Interviewer: A phenylalanine stands out among the charged side chains at this site on shikimate kinase from Planctomycetota.

The target sequence is: MPTLPLRRHIILMGLRASGKSTLGAETALLLGVPFVDLDDRTRAILGDPTVAKAFERVGEPGFRAAESTALAEALAQPPQVIALGGGTPTAPRAADALAAARRESRALLVFLDLPLELLAERLAAHQGDRPSLTGRGVVEEIEDVARMRRPLYAALAELRFFEPLRATALVSIITSQVGSDSSSTRG

The starting nanobody is: QVKLQESGGGLVQPGESLTLSCAVSVRDFSSYSMGWYRQAPGKQREMVASIFPSGRTKYLDSVKGRFTVSRDNTKNTVKLQMNSLKPEDTAIYYCNANNRFGPGGLDYWGQGTQVTVSS

A model of the two together, with the target as the first chain:
């Protein structure tokens, strides 16, 4: 039996540590489509060995310019799963491209809006250290970033989740949102 | 390549003031969160004051009202004004520059400057 073709890009948005890349890669595997990590694609365009080195070298304006190119290239491909960088919607060119893709039914935008305490725990666990990143400063920094970014994500999103989500659950929701293509079962 | 240089530490009497300064050599300084952390002997490093790209500030409760953090994005510096110093404020003070929620999760630390408040 043929698999149902994905008709829209699945775009995952959220703050760093929301699980966009893990959920995105697993979701793409289940759907049988490519997965794109936009930060990694941006790094590749810039020609640096890591995302950190790319950002350190060009700064935020340089990174956002290359990111807009990476986003345009990803959106020009057949439907796939795309995990945005945490700051992608803050750039007007990228925000406009995402809004247009949503309006034209070329993308389904998903906001992973997890509790900030969970994000803080994940960042602390990643460091393996308590002093600087597990303290009150990390929680306060997440709150400051979320205050600035959550409205931007919410304005773009078609789906919004407040708890960790399994890829199987996301696939089920995606399938019910776009419906089944009964013509593929006849051919 | 990235360098954070603290200055302004020293030995003072209770009730006196010190100003710590940190010069930071990062590209796009204004996009970084800046902070001061301290570590007393036998204790873990703790956040003292933070100042975010938005300009919002946060403070450890025990220093609130006595310490003030500020930044100058044209000089790539962050300062900590420490008033009404107490022996409990004795510690090594570290400057931090981070863009943890940006691409690559950048996080840089200075070497620290000693503040000693004698009793």
């Amino acid at each position: 039996m043929p698999t149902l073709p994905l008709r829209r890009h699945i775009i995952l948005m959220g703050l760093r540590a929301s699980g966009k890349s893990t959920l995105g890669a697993e979701t793409a595997l289940l759907l049988g489509v490519p997965f794109v990590d936009l930060d990694d694609r941006t790094r590749a365009i810039l020609g640096d060995p890591t995302v950190a080195k790319a950002f350190e070298r060009v700064g935020e304006p340089g990174f956002r310019a290359a990111e807009s190119t990476a986003l345009a290239e990803a959106l020009a491909q057949p439907p796939q799963v795309i995990a945005l960088g945490g700051g992608t919607p803050t750039a007007p060119r990228a925000a406009d491209a995402l809004a247009a893709a949503r309006r034209e039914s070329r993308a389904l935008l998903v906001f992973l809006d997890l509790p900030l305490e969970l994000l803080a725990e994940r960042l602390a666990a990643h460091q393996g250290d308590r002093p600087s990143l597990t303290g009150r400063g990390v929680v306060e920094e997440i709150e400051d970033v979320a205050r600035m970014r959550r409205p931007l994500y919410a304005a773009l999103a078609e789906l919004r989740f407040f708890e960790p989500l399994r890829a199987t659950a996301l696939v089920s929701i995606i399938t019910s949102q776009v419906g089944s293509d009964s013509s593929s079962t006849r051919g | 390549q990235v360098k954070l240089q603290e200055s302004g530490g020293g030995l003072v009497q209770p009730g006196e003031s010190l100003t710590l300064s940190c010069a930071v050599s990062v590209r796009d300084f204004s996009s970084y969160s800046m902070g001061w952390y301290r570590q007393a002997p036998g204790k873990q490093r703790e956040m003292v004051a933070s100042i975010f790209p938005s300009g919002r500030t946060k403070y450890l409760d025990s220093v609130k009202g006595r310490f003030t953090v500020s930044r100058d994005n044209t000089k790539n510096t962050v300062k900590l004004q420490m008033n009404s110093l107490k022996p409990e404020d004795t510690a090594i003070y570290y400057c931090n520059a981070n863009n943890r929620f940006g691409p690559g999760g950048l996080d840089y630390w200075g070497q620290g400057t000693q503040v000693t408040v004698s009793s």

How should we read the mutants?

Designer: Every structure and outcome is computed, and none has been confirmed by experiment. Each mutant is compared with the template, the best design so far. Numbering runs sequentially along each chain, without an antibody scheme.

Interviewer: What does lysine in place of Asn98, in the binder's CDR3 loop, do?

Designer: It is predicted to destabilize the complex. Asparagine only grazes the target's Glu141, whereas lysine rests against it without forming a salt bridge, perhaps leaving its charge poorly compensated.

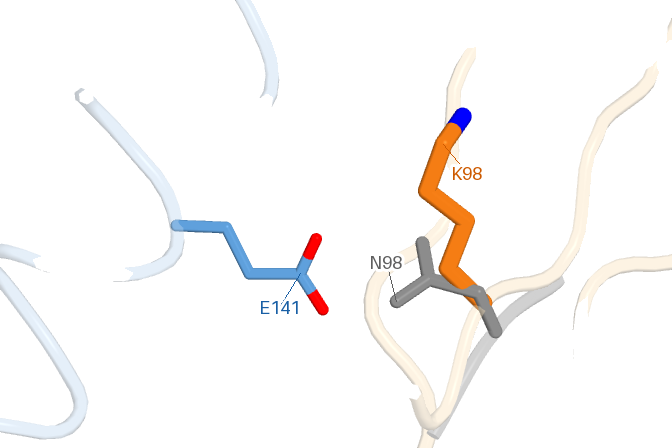
Lysine (orange) in place of Asn98 (gray), with the target's Glu141 (blue). The close-ups each come from a single predicted structure, whose polar contacts are dashed; a bond that most other predictions lack is treated as absent in the text.

Interviewer: And arginine in place of Asn98?

Designer: That is also expected to reduce affinity. Arginine does form a salt bridge with the target's Glu141, but the binder's Ser33 loses its hydrogen bond to that glutamate. A long, positive side chain may crowd this spot.

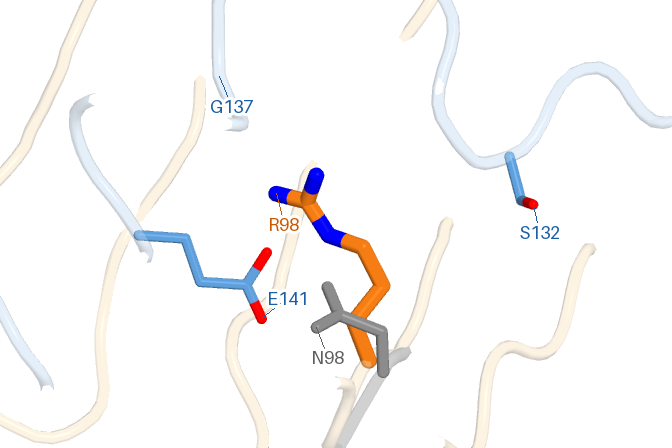
Arginine in place of Asn98, with the target's Ser132, Gly137 and Glu141.

Interviewer: In CDR1, what about asparagine in place of Asp28?

Designer: Predicted affinity hardly moves, so the template stays. The change removes a negative charge near the target's Glu60 and shifts hydrogen bonding from that residue's backbone to those of Glu56 and Arg57. The binder's Arg27 loses contacts, possibly cancelling any benefit.

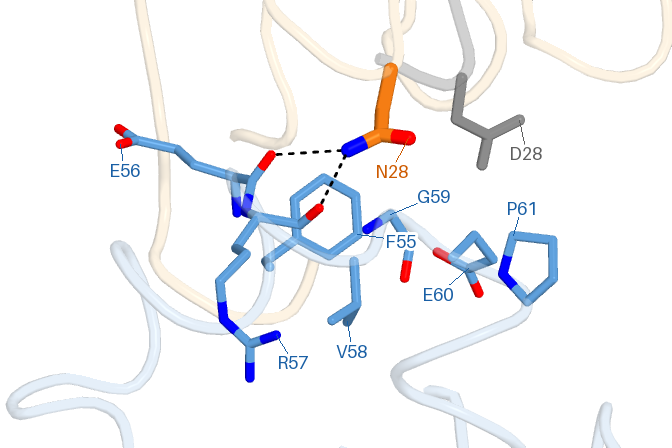
Asparagine in place of Asp28, beside the target's stretch from Phe55 to Pro61.

Interviewer: What does histidine in place of Arg100, in CDR3, do?

Designer: It is expected to reduce affinity. The backbone still hydrogen-bonds to the target's Arg16, but the shorter, mostly neutral histidine loses the salt bridge to Glu141, the likely cost.

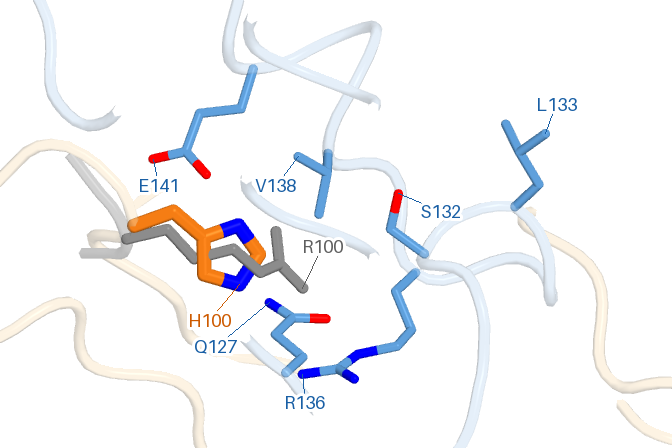
Histidine in place of Arg100, with the target's Ser132, Leu133 and Glu141.

Interviewer: Suppose CDR3 takes tyrosine in place of Gly105 and glutamate in place of Asp107.

Designer: The pair is predicted to stabilize the complex, and both enter the template. Glycine scarcely reaches the target's Arg16, while tyrosine lies against Arg16, Leu123 and Arg130. Aspartate has no lasting partner, while the longer glutamate forms a salt bridge with the target's Arg136, which also gains a hydrogen bond with the binder's framework Tyr37. Either change could supply the gain.

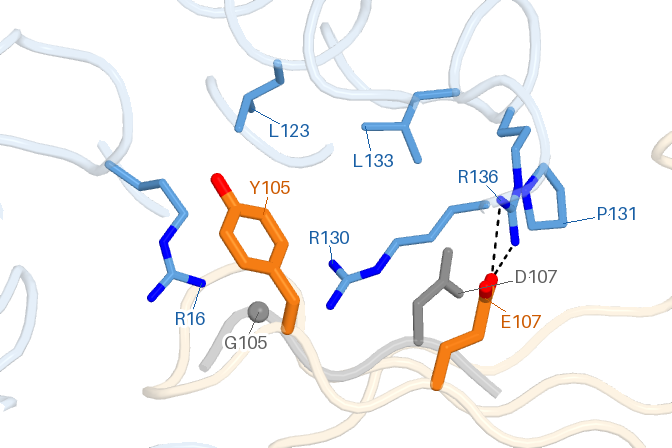
Tyrosine in place of Gly105 and glutamate in place of Asp107, with the target's Arg16, Arg130 and Arg136.

Interviewer: What about arginine in place of Phe101 and asparagine in place of Gly102, both in CDR3?

Designer: They are predicted to destabilize the complex severely. Phenylalanine nestles among the target's Leu123, Ile142 and Val145, and glycine's backbone hydrogen-bonds to Arg16. The mutant cannot be placed reliably, so a charge disrupting that hydrophobic pocket is only a guess.

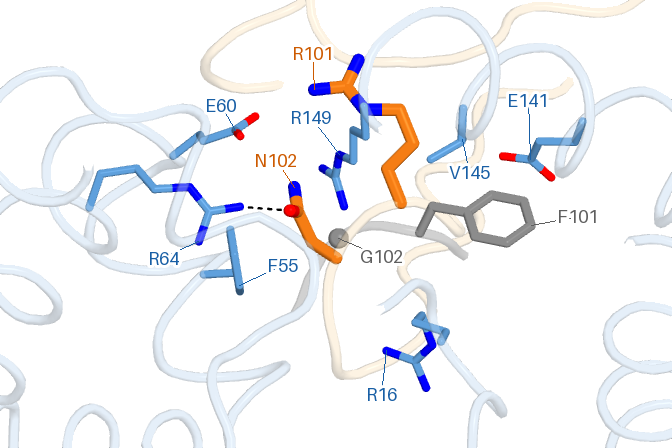
Arginine in place of Phe101 and asparagine in place of Gly102, with the target's Arg16, Val145 and Arg149.

Interviewer: How does tyrosine in place of Lys58, in CDR2, fare?

Designer: It is expected to enhance affinity and joins the template. Lysine's salt bridge to the target's Glu140 goes, but the ring spreads across Arg136, Gly137 and Glu140. Broad packing seems worth more here than charge.

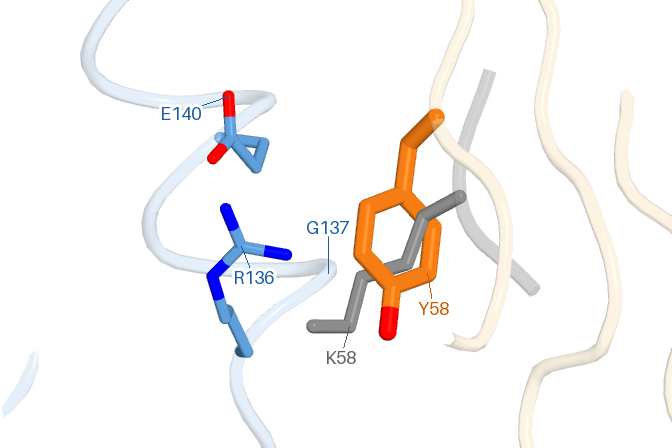
Tyrosine in place of Lys58, with the target's Arg136, Gly137 and Glu140.

Interviewer: And glutamine in place of Leu106, in CDR3?

Designer: Predicted stability is about the same, and leucine stays. Leucine touches the target's Ala52, Phe55 and Glu56, glutamine only Ala52, so some of that packing appears dispensable.

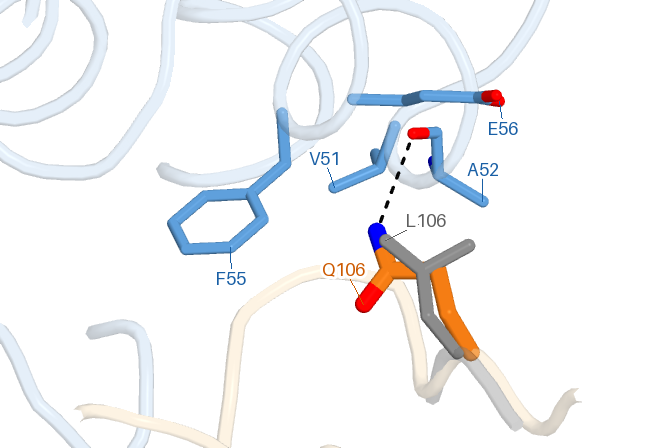
Glutamine in place of Leu106, with the target's Ala52, Phe55 and Glu56.

Interviewer: What of lysine in place of Tyr58, plus tyrosine in place of Leu106?

Designer: Together they are expected to reduce affinity sharply. Lysine gives up the target's Arg136 and Gly137, and the new tyrosine misses Glu56. Undoing the earlier gain probably contributes, but the share of position 106 is unknown.

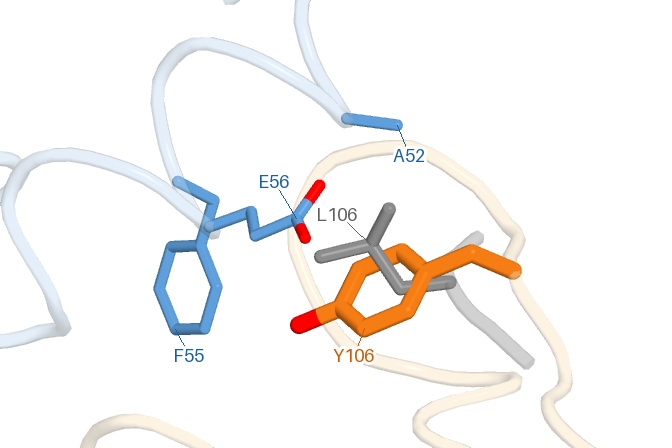
Tyrosine in place of Leu106, with the target's Ala52, Phe55 and Glu56.

Interviewer: Back in CDR1, serine in place of Asp28?

Designer: This is predicted to stabilize the complex and becomes the template. Serine keeps the hydrogen bond to the target's Glu60 backbone and touches Gly59, while the binder's Ser31 and Tyr32 engage the target's Glu60 and Phe55. Since asparagine brings no gain on an earlier template, small size may matter alongside neutrality.

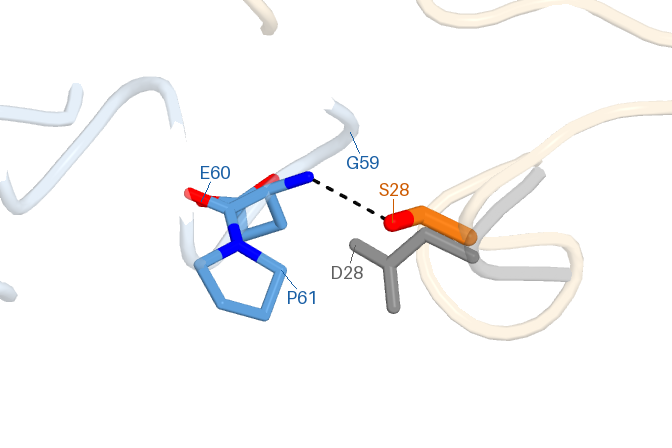
Serine in place of Asp28, with the target's Gly59, Glu60 and Pro61.

Interviewer: What does tyrosine in place of Phe101 do?

Designer: It is expected to reduce affinity. The ring keeps the same partners, so contacts don't explain the loss, though a hydroxyl may be costly to bury.

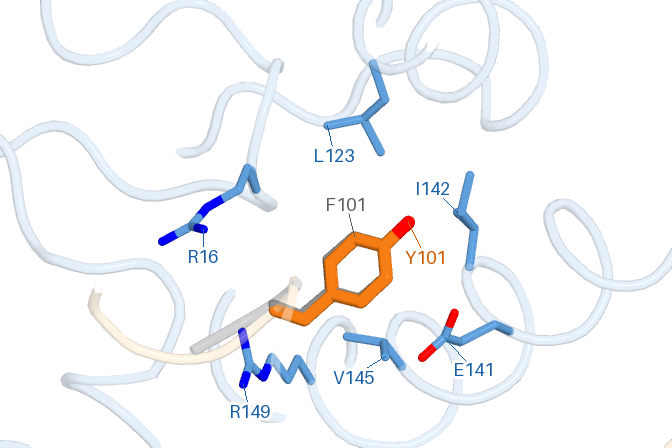
Tyrosine in place of Phe101, with the target's Leu123, Ile142 and Val145.

Interviewer: Take tyrosine in place of Ser31, in CDR1, with lysine in place of Pro103, in CDR3.

Designer: That mutant is predicted to destabilize the complex greatly. Tyrosine trades serine's hydrogen bond to the target's Glu60 for packing. Lysine retains proline's contacts with the target's Phe55 and Phe63 and adds salt bridges to Asp39 and Glu67, but approaches the positive Arg64. Repulsion, lost loop rigidity or the missing hydrogen bond could be responsible.

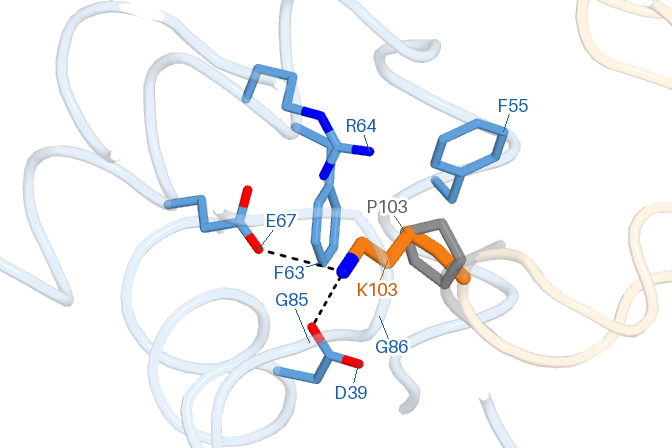
Lysine in place of Pro103, with the target's Asp39, Phe55, Phe63, Arg64 and Glu67.

Interviewer: Within CDR1, serine in place of Arg27 and isoleucine in place of Tyr32?

Designer: These are expected to reduce affinity substantially. Arginine runs along the target's Arg57, Val58 and Gly59, whereas serine just brushes Gly59. Isoleucine loses tyrosine's contact with the target's Phe55. Their effects can't be separated.

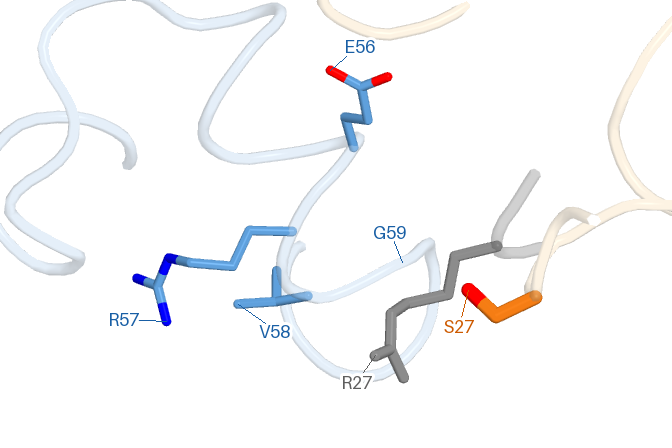
Serine in place of Arg27, with the target's Arg57, Val58 and Gly59.

Interviewer: How about isoleucine in place of both Phe52, in CDR2, and Leu106?

Designer: A large drop in affinity is predicted. The phenyl ring covers the target's Glu140, Glu141 and Asp144, a helix face that isoleucine hardly reaches. Position 106 loses the target's Glu56. The glutamine mutant tolerates that loss, which casts suspicion on the binder's position 52 without isolating it.

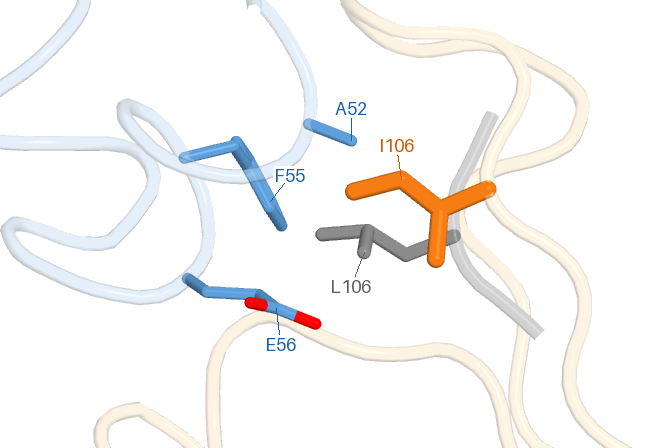
Isoleucine in place of Leu106, with the target's Ala52, Phe55 and Glu56.

Interviewer: And isoleucine in place of Gly104, in CDR3?

Designer: It is predicted to destabilize the complex strongly. Isoleucine presses on the target's Val51, which glycine only skims, but the binder's Arg100 and Leu106 lose packing against the target's Glu141 and Glu56. The loop may need glycine's small size or backbone freedom.

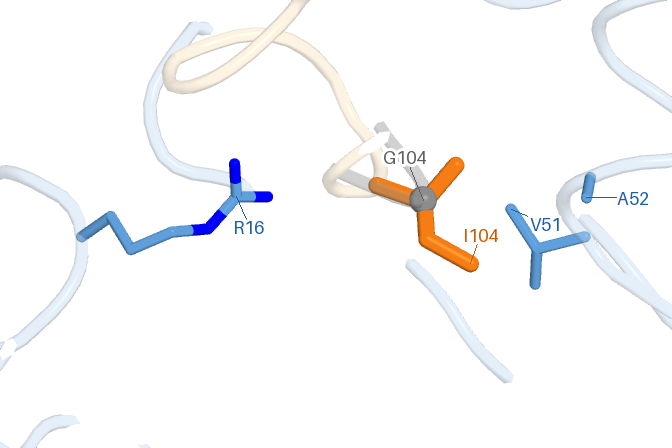
Isoleucine in place of Gly104, with the target's Arg16, Val51 and Ala52.

Interviewer: What happens with aspartate in place of Arg27?

Designer: The change is expected to reduce affinity. Aspartate loses arginine's packing and its hydrogen bond to the target's Arg57 backbone. It is perhaps too short, and is negative near the target's Glu56.

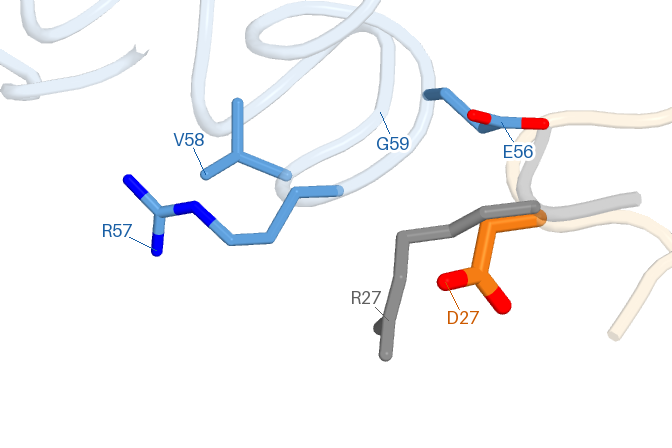
Aspartate in place of Arg27, with the target's Glu56 through Gly59.

Interviewer: And leucine in place of Arg27?

Designer: Expected affinity is essentially unchanged, so arginine stays. Leucine keeps only the contact with the target's Val58, suggesting that nonpolar reach matters more here than positive charge.

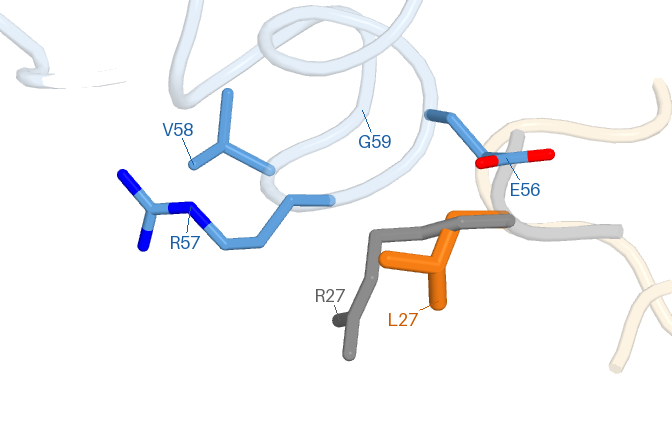
Leucine in place of Arg27, with the target's Glu56 through Gly59.

Interviewer: What about leucine in place of Tyr58 with methionine in place of Leu106?

Designer: The combination is predicted to destabilize the complex. The binder's position 58 keeps the target's Glu140 but loses Arg136 and Gly137, and methionine loses Phe55. Neither change can be blamed alone.

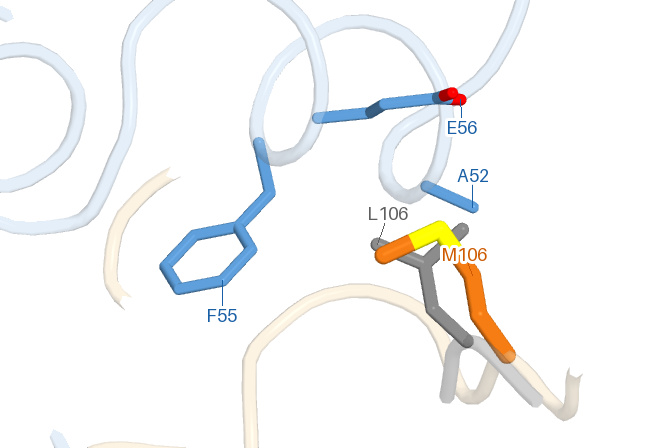
Methionine in place of Leu106, with the target's Ala52, Phe55 and Glu56.

Interviewer: Which design comes out best?

Designer: The one with serine in place of Asp28, tyrosine in place of both Lys58 and Gly105, and glutamate in place of Asp107. Together these are expected to enhance affinity greatly over the start.

Its sequence is: QVKLQESGGGLVQPGESLTLSCAVSVRSFSSYSMGWYRQAPGKQREMVASIFPSGRTYYLDSVKGRFTVSRDNTKNTVKLQMNSLKPEDTAIYYCNANNRFGPGYLEYWGQGTQVTVSS

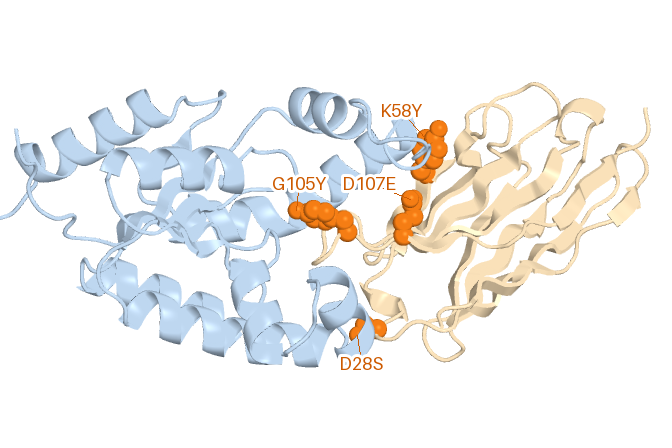
The final complex, with the target pale blue, the binder pale orange and the changed side chains as orange spheres.

Interviewer: So what does this target want from a binder?

Designer: In CDR3, the predictions favor Phe101 in the hydrophobic pocket, Arg100 paired with the target's Glu141, and glycine at 104. The binder's Tyr105 and Glu107 are favored as a pair, and in the final model they meet the target's Arg16 and Arg130 respectively. Elsewhere on the binder, the preference is for an aromatic ring at 58, a small neutral hydrogen-bonding residue at 28, and enough length to pack at 27.

The binder's Tyr32 and Pro103, against the target's Phe55, look worth keeping, as does Phe52 in CDR2, though that evidence comes from paired changes. The predictions discourage long positive side chains at 98, added polarity at 101, bulk at 104 and aspartate at 27.